A binder for this site on the pyrophosphorylase from Propionibacterium australiense has a chemical problem to solve. The surface is largely helical and mixes leucine, methionine and aromatic side chains with lysines and glutamates. Covering the oily groups is generally favorable, but burying a charge without a partner is costly.

Target sequence: MNSINQIRSTTNGGLSNELTELKTCGETLCDKNNWDGPLADKFRSDTWPATRTALDQMVEKLNELQQQTSQIQQAIMSAGGSTA

The starting binder is a 63-residue miniprotein that meets the target with two helices and their connecting loop: SLIEETKSLAKKVMKHLEEIINIVEKDPPKEGEPEEKKKLREELKEAAKAAYKHLKKVLELLN

In silico complex, binder last:
């Protein structure tokens, strides 16, 4: 079992929870009642939207990577490779 | 390749996380600011740091 399965385990357990918390914190601080000022304006108008988009794109690619790895393992099992 | 695309996106996210941490650190609590608002920014910074550490591990695993 290689790095892809370690990534799957990390994503399903810890990273997914941390990304959910990050998104909650980010959306909360886009509210001017919670954080205001020139740096908060930059965060809500630029930094956070760009971060959210990049997060979504990354998660999509991680899912695709995990799916591709599973298909390879399924092909090996179907060909009668490892039967342990 | 899908691995290289994933690495590129993870690095992009990590750069954004660094910027978030930097912005929070550059905007110290104002005089009289409620403790609850100070806590919200600290929570964002800590969440960004945690995600950064996990993504750094993901990049190591993809090498």
């Amino acid at each position: 079992m290689n790095s892809i399965n370690q990534i799957r385990s990390t994503t399903n357990g810890g990273l997914s929870n941390e990304l959910t918390e990050l998104k909650t914190c980010g959306e909360t601080l886009c509210d001017k009642n919670n954080w205001d000022g020139p740096l908060a304006d930059k965060f809500r108008s630029d930094t956070w939207p760009a971060t959210r988009t990049a997060l979504d794109q990354m998660v999509e690619k991680l899912n695709e990577l995990q799916q591709q790895t599973s298909q390879i393992q399924q092909a090996i099992m179907s060909a009668g490779g490892s039967t342990a | 390749s899908l691995i290289e695309e994933t690495k590129s996106l993870a690095k992009k996210v990590m750069k954004h996380l660094e910027e978030i941490i930097n912005i929070v650190e550059k905007d110290p609590p104002k005089e009289g600011e409620p403790e609850e608002k100070k806590k919200l920014r600290e929570e964002l910074k800590e969440a960004a740091k945690a995600a950064y550490k996990h993504l750094k591990k993901v990049l190591e695993l993809l090498n």

All structures and outcomes here are computed, with each modelled complex scored at its interface; none is measured. Every replacement is made in the binder, and each mutant is built on and compared with the current lead, initially the starting design.

## Mutant 1

What does A47I + L61E do in helix 2?

Prediction: This is a much poorer predicted binder. Ile47 keeps alanine's contact with target Leu22 and adds Glu21, while binder Ala50 loses target Glu18. Glu61 retains leucine's contacts with target Ser3, Gln6 and Ile7. Crowding at 47 or a charge beside Ile7 could be responsible.

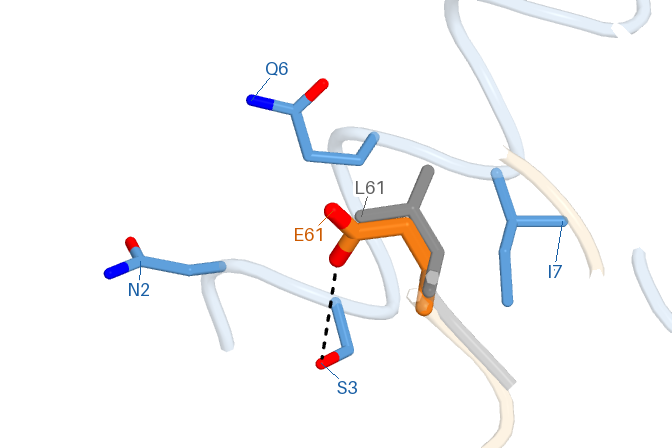
L61E beside target Ser3, Gln6 and Ile7, with the old side chain gray, the new one orange and target residues blue. In every panel, a dashed line is a polar contact in that particular model; the discussion ignores those that don't recur across predictions.

## Mutant 2

How does I23M + D27R + L40V fare?

Prediction: Binding is predicted to be far weaker, and no reliable complex emerges. In the lead, Ile23 of helix 1 and Asp27 of the loop engage target Trp35 and Leu39, while Leu40 of helix 2 covers target Thr28 and Asn34. Disturbing these neighbors together may loosen this end.

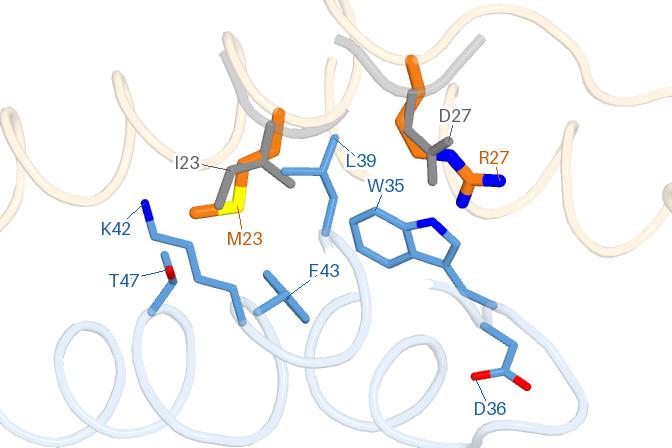
I23M + D27R overlaid on the lead's pose, near target Trp35, Leu39 and Lys42.

## Mutant 3

What follows from I3T + K26M + L44R?

Prediction: The mutant is greatly inferior by the score. Positions 3 and 26 in helix 1 only graze the target, before and after. In helix 2, Leu44 rests on target Cys25, Leu29 and Phe43; arginine instead reaches Leu29, Trp35 and the Asn34 backbone, and the binder shifts. That oily patch probably accommodates charge poorly.

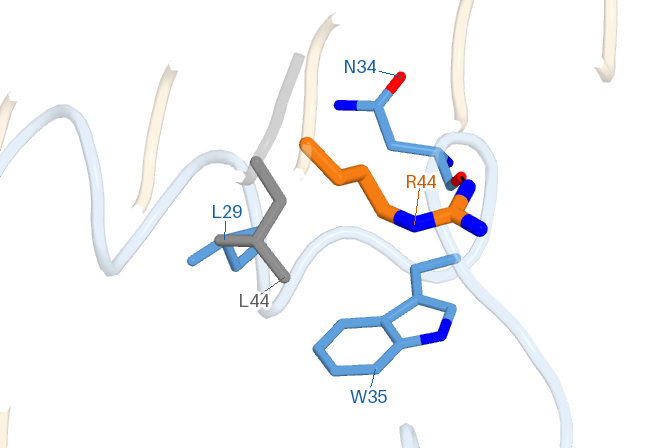
L44R near target Leu29, Asn34 and Trp35, with the old binder overlaid on the new pose.

## Mutant 4

How does helix 1 respond to V13I + E19Q?

Prediction: Predicted binding is weaker. Ile13 meets the same target residues as valine: Ala54, Leu55 and Met58. Neutral Gln19 gives up glutamate's salt bridge to target Lys42 and hydrogen bond to Thr47, a plausible cost, though the extra bulk at 13 may also matter.

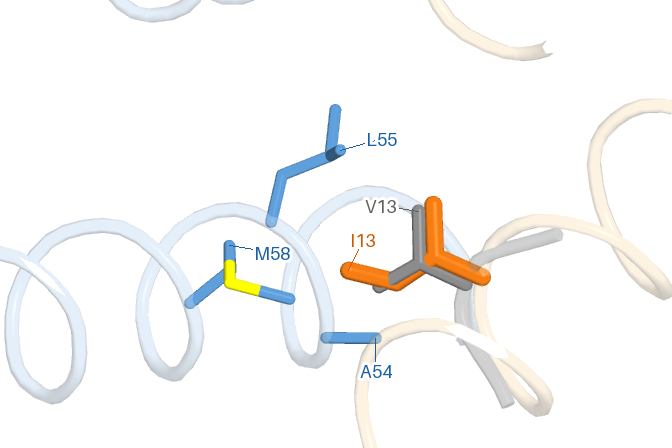
V13I against target Ala54, Leu55 and Met58.

## Mutant 5

What happens with E19M + I20F + R41V?

Prediction: The set is predicted to weaken binding sharply, leaving the placement uncertain. Methionine cannot form the salt bridge of binder Glu19, and phenylalanine may overfill Ile20's space against target Phe43, Trp48 and Thr51. In helix 2, valine lacks Arg41's reach toward target Leu29 and Trp35.

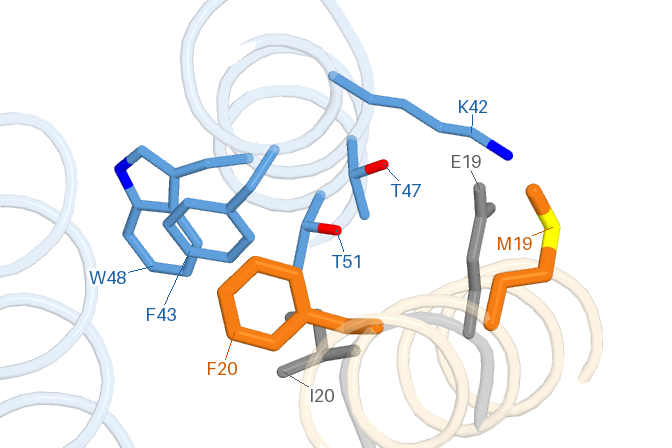
I20F + E19M overlaid on the lead's pose, near target Lys42, Phe43 and Trp48.

## Mutant 6

What does S8A + L9F do in helix 1?

Prediction: This is a better predicted binder and becomes the current lead. Phe9 lies where leucine did, on target Gln57, Met58 and Lys61, and binder Ala10 now touches Met58. Position 8 makes no lasting contact either way. The ring may cover more surface, or alanine may steady the helix.

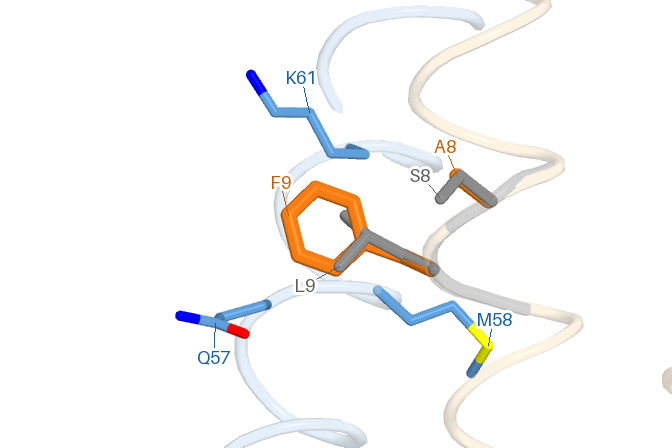
L9F + S8A with target Gln57, Met58 and Lys61.

## Mutant 7

Where does L2N + L44K leave the design?

Prediction: It scores far below the lead, without a dependable binding arrangement. Asparagine replaces the leucine that starts helix 1 against target Glu64, Leu65 and Gln68. Lysine brings charge to the position facing target Leu29 and Phe43. Both plausibly sacrifice nonpolar packing.

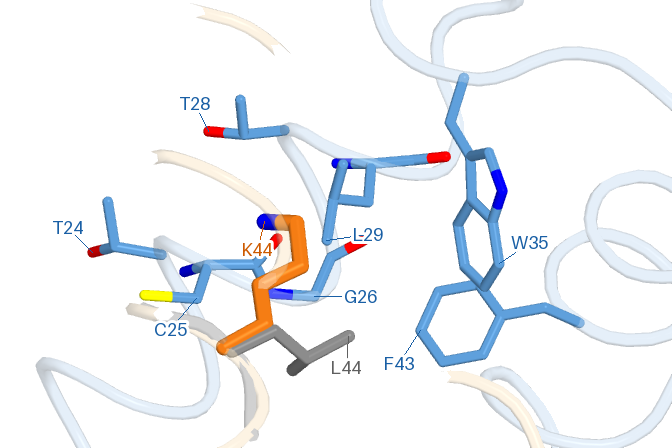
L44K overlaid on the lead's pose, near target Cys25, Leu29 and Phe43.

## Mutant 8

What comes of D27I + A47Q + L62I?

Prediction: Predicted binding is much weaker, and the model cannot place the binder confidently. Ile27 cannot make aspartate's side-chain hydrogen bond to target Trp35. In helix 2, glutamine may be too large and polar beside target Leu22, while Ile62 reshapes the side chain facing target Ile7.

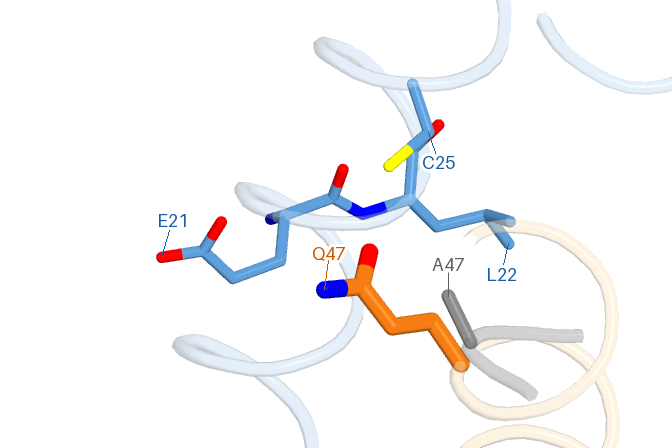
A47Q near target Glu21, Leu22 and Cys25.

## Mutant 9

How does L2E + D27E + L61I compare?

Prediction: It is inferior by the score. Glu27 keeps the hydrogen bond to target Trp35 but leaves Leu39, and Ile61 preserves leucine's contacts. Glu2 hydrogen-bonds to target Gln68, but abandons Leu65 and sits near the negative Glu64, so repulsion may contribute.

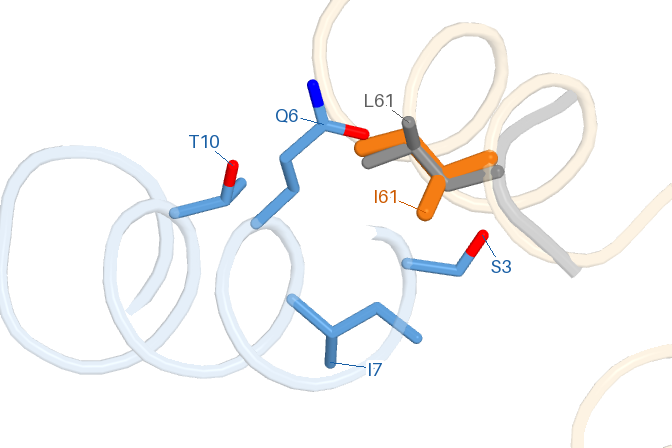
L61I beside target Ser3, Gln6 and Ile7.

## Mutant 10

What does L44G + H54T + V58I do in helix 2?

Prediction: The combination is predicted to strengthen binding and is carried forward. Gly44 gives up most of leucine's packing. Thr54 covers less than histidine but keeps target Leu15 and the hydrogen bond to Glu18. Ile58 settles against target Thr10 and Leu62, where valine only skimmed the surface. Trimming some side chains while extending another may seat the helix better.

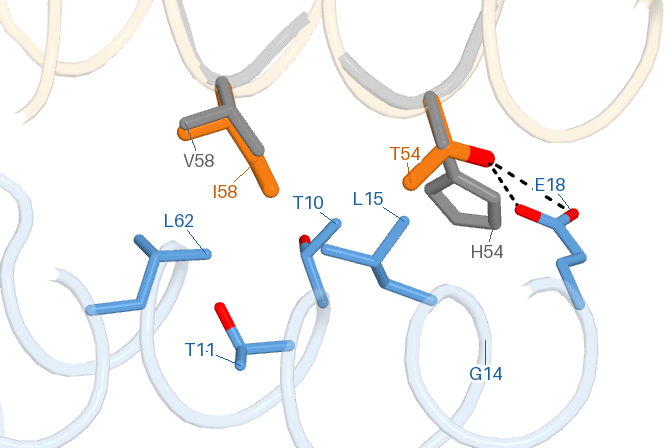
H54T + V58I near target Thr10, Leu15, Glu18 and Leu62.

## Mutant 11

What results from A10F + L40S + L55F?

Prediction: Modelled binding weakens. In helix 1, Phe10 adds target Leu62 to alanine's Met58 contact. In helix 2, Phe55 adds target Leu19 and Leu55, while Ser40 largely releases Thr28 and Asn34. Binder Thr54 also loses target Leu15. The rings may crowd the interface, or the loss of Leu40 may outweigh their packing.

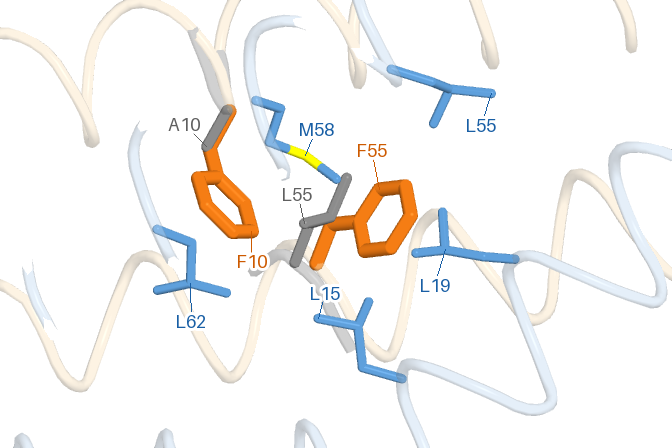
L55F + A10F among target Leu15, Leu19, Met58 and Leu62.

## Mutant 12

What is the effect of L2E + G44V?

Prediction: The pair makes a far poorer predicted binder. Glu2 forms a salt bridge with target Lys61 but again trades Leu65 for a place near Glu64. Val44 restores packing on target Cys25 and Leu29. That gain does not explain the drop, although a branched side chain might hold helix 2 away.

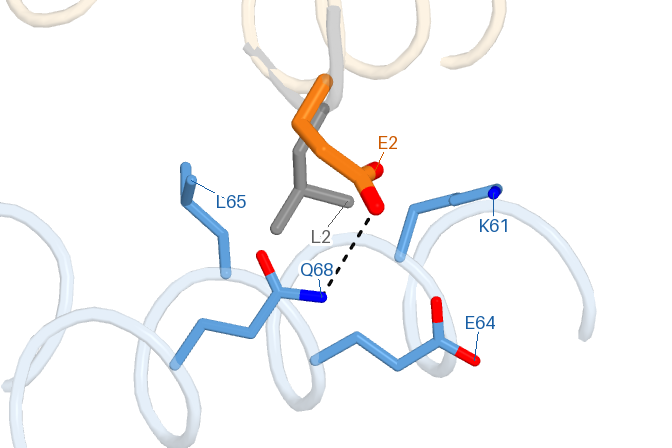
L2E near target Lys61, Glu64, Leu65 and Gln68.

## Mutant 13

How does F9Y + K57E perform?

Prediction: Binding is expected to be weaker. Tyr9 keeps phenylalanine's partners, with no hydrogen bond seen for its hydroxyl. In helix 2, Glu57 loses lysine's faint touch on target Thr10, and binder Arg41 leaves target Leu29. These small differences offer no clear cause.

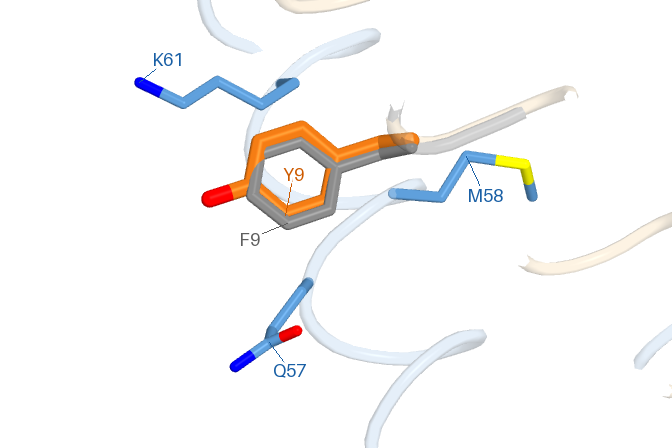
F9Y against target Gln57, Met58 and Lys61.

## Mutant 14

What happens with E5K + A47D + T54F?

Prediction: The mutant is far inferior by the score, and it docks differently. Lys5 in helix 1 loses glutamate's salt bridge to target Lys61 and lands by Cys25. Asp47 moves from target Leu22 to Met58, and Phe54 from Leu15 and Glu18 to Ala50, Thr51 and Ala54. Lost polar pairings and a charge facing Leu22 may disfavor the original arrangement.

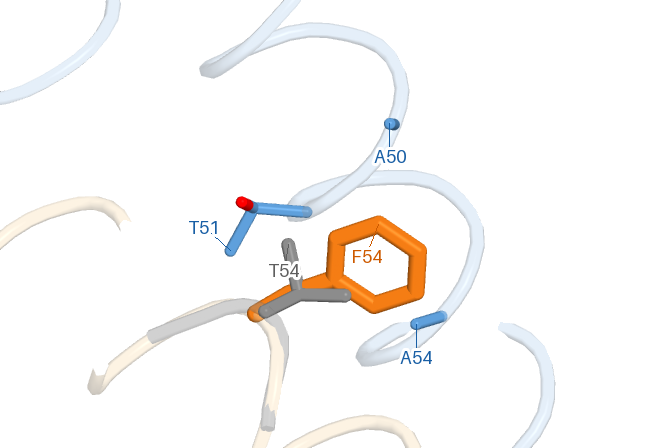
T54F near target Ala50, Thr51 and Ala54, with the old binder overlaid on the new pose.

## Mutant 15

What comes of F9A + A10Q + L55I?

Prediction: Predicted binding is stronger, and this mutant becomes the current lead. Ala9 keeps only target Met58 of the ring's partners. Gln10 and Ile55 retain their predecessors' contacts, both including Met58. Binder Thr6 gains target Lys61, and binder Ile58 gains Ile7. The ring is thus dispensable here, perhaps because its neighbors settle differently.

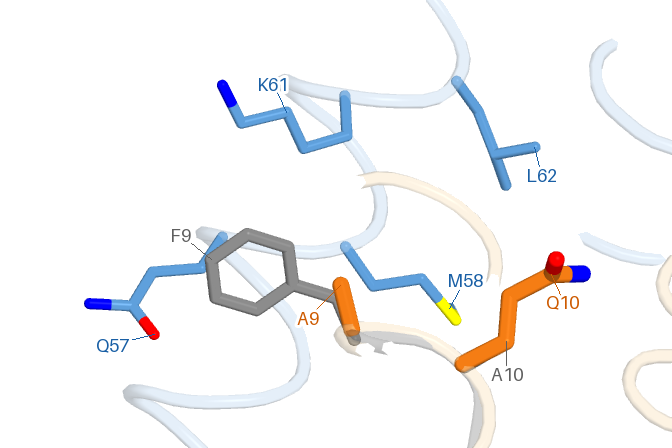
F9A + A10Q near target Gln57, Met58, Lys61 and Leu62.

## Mutant 16

How does K30I + K37M fare?

Prediction: It is predicted to weaken binding greatly, with no trustworthy pose. In the lead, loop residue Lys30 brushes target Asp36, and Lys37 of helix 2 hydrogen-bonds to the target's Asn33 backbone. Uncharged, oily replacements probably suit this polar target loop poorly.

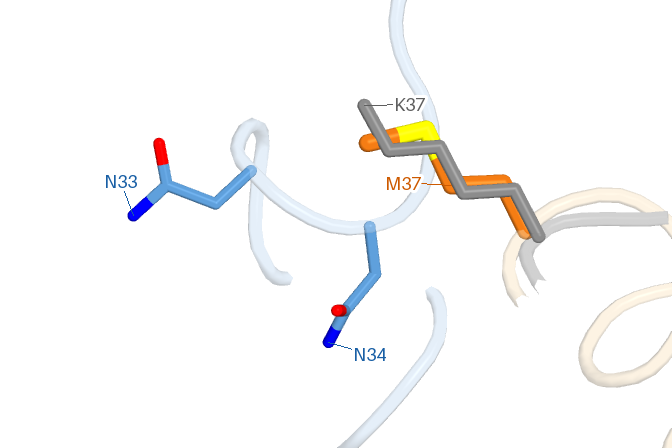
K37M near target Asn33 and Asn34.

## Mutant 17

What does T6Y + V13W + I58V do?

Prediction: This is a much poorer predicted binder. Tyr6 extends threonine's contacts to target Met58 and Leu65. Trp13 reaches past valine's partners to target Leu19 and Thr51, hydrogen-bonding to the latter's backbone. Val58 keeps isoleucine's contacts. Since binder Lys12 loses target Ala54, the rings may be wedging helix 1 outward.

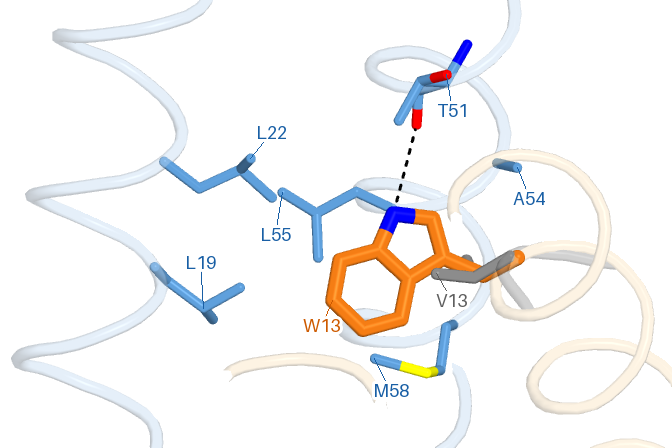
V13W among target Leu19, Thr51, Ala54, Leu55 and Met58.

## Mutant 18

What follows from V13H + D27W + L40T?

Prediction: Computed binding is far weaker, and the binder's position is unresolved. Histidine puts a polar ring where valine fits against target Leu55 and Met58. Tryptophan removes the carboxylate that bonds to target Trp35, and threonine shortens the side chain covering Thr28 and Asn34. Any could contribute.

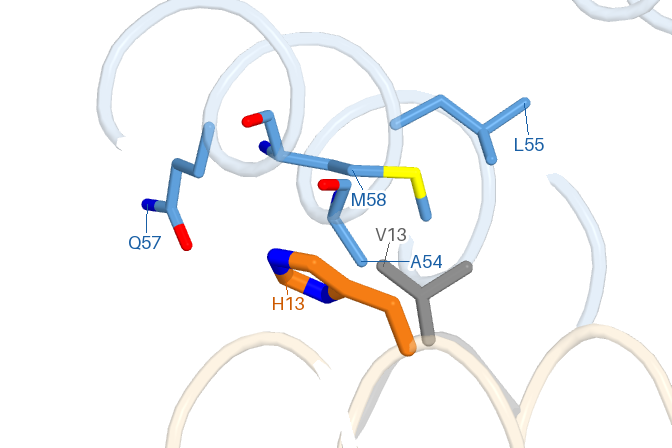
V13H near target Ala54, Leu55 and Met58.

## Mutant 19

How does A9W + A51H + T54N compare?

Prediction: It is inferior by the score. Trp9 spreads from target Met58 onto Ala54, Gln57 and Lys61. In helix 2, His51 presses on target Leu15, Glu18, Leu19 and Leu22, which alanine only grazes. Asn54 keeps the Glu18 hydrogen bond but loses Leu15, as does binder Ile55. Added bulk may displace useful packing.

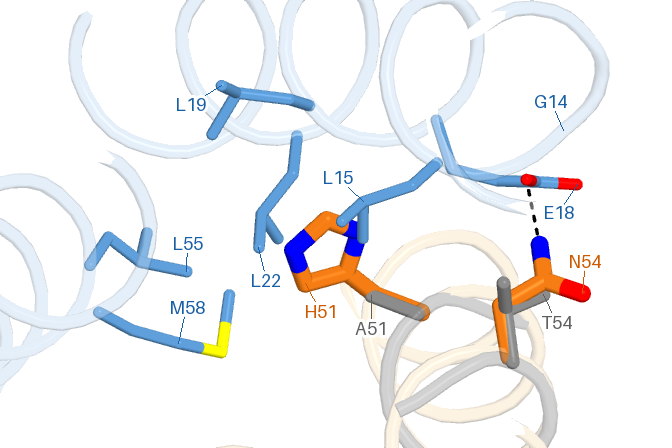
A51H + T54N near target Leu15, Glu18, Leu19 and Leu22.

## What this target wants

The best design is mutant 15, far superior to the start by the score and with a confidently modelled interface. It carries S8A + L9A + A10Q + L44G + H54T + L55I + V58I. No replacement was tested alone, so the credit is shared.

Final sequence: SLIEETKAAQKKVMKHLEEIINIVEKDPPKEGEPEEKKKLREEGKEAAKAAYKTIKKILELLN

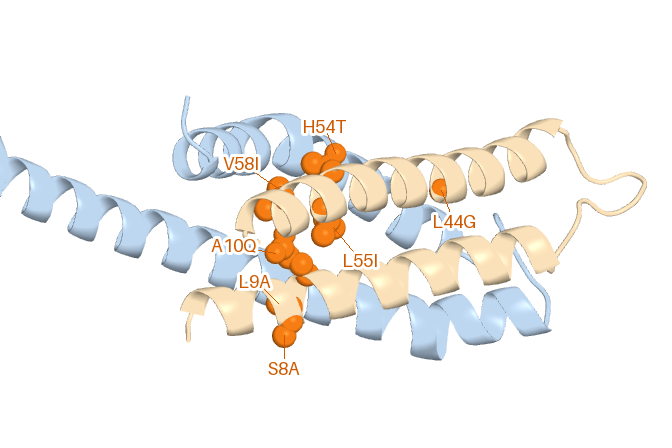
The final complex, with the target pale blue, the binder pale orange and side chains that differ from the start as orange spheres.

The predictions favor aliphatic side chains along both binder helices. In helix 1, Leu2 covers target Leu65, Val13 meets Leu55 and Met58, Ile20 meets Phe43 and Trp48, and Ile23 meets Trp35 and Leu39. In helix 2, Leu40 covers target Thr28, Ile55 meets Leu15 and Met58, and Ile58, Leu61 and Leu62 gather around Ile7. Small residues suit binder positions 44, 47 and 51, while position 9 accepts alanine or phenylalanine in the right company.

The favored designs also keep their polar pairings: binder Glu5 with target Lys61, Glu19 with Lys42, Asp27 with Trp35, Lys37 with the Asn33 backbone, and Thr54 with Glu18.

With the caution that replacements came in groups, the predictions argue against charge at binder positions 44 and 47, polar residues at 2, enlarging Val13, shortening Leu40 and stripping those polar pairs. Extra contacts from bulky rings do not reliably improve predicted binding.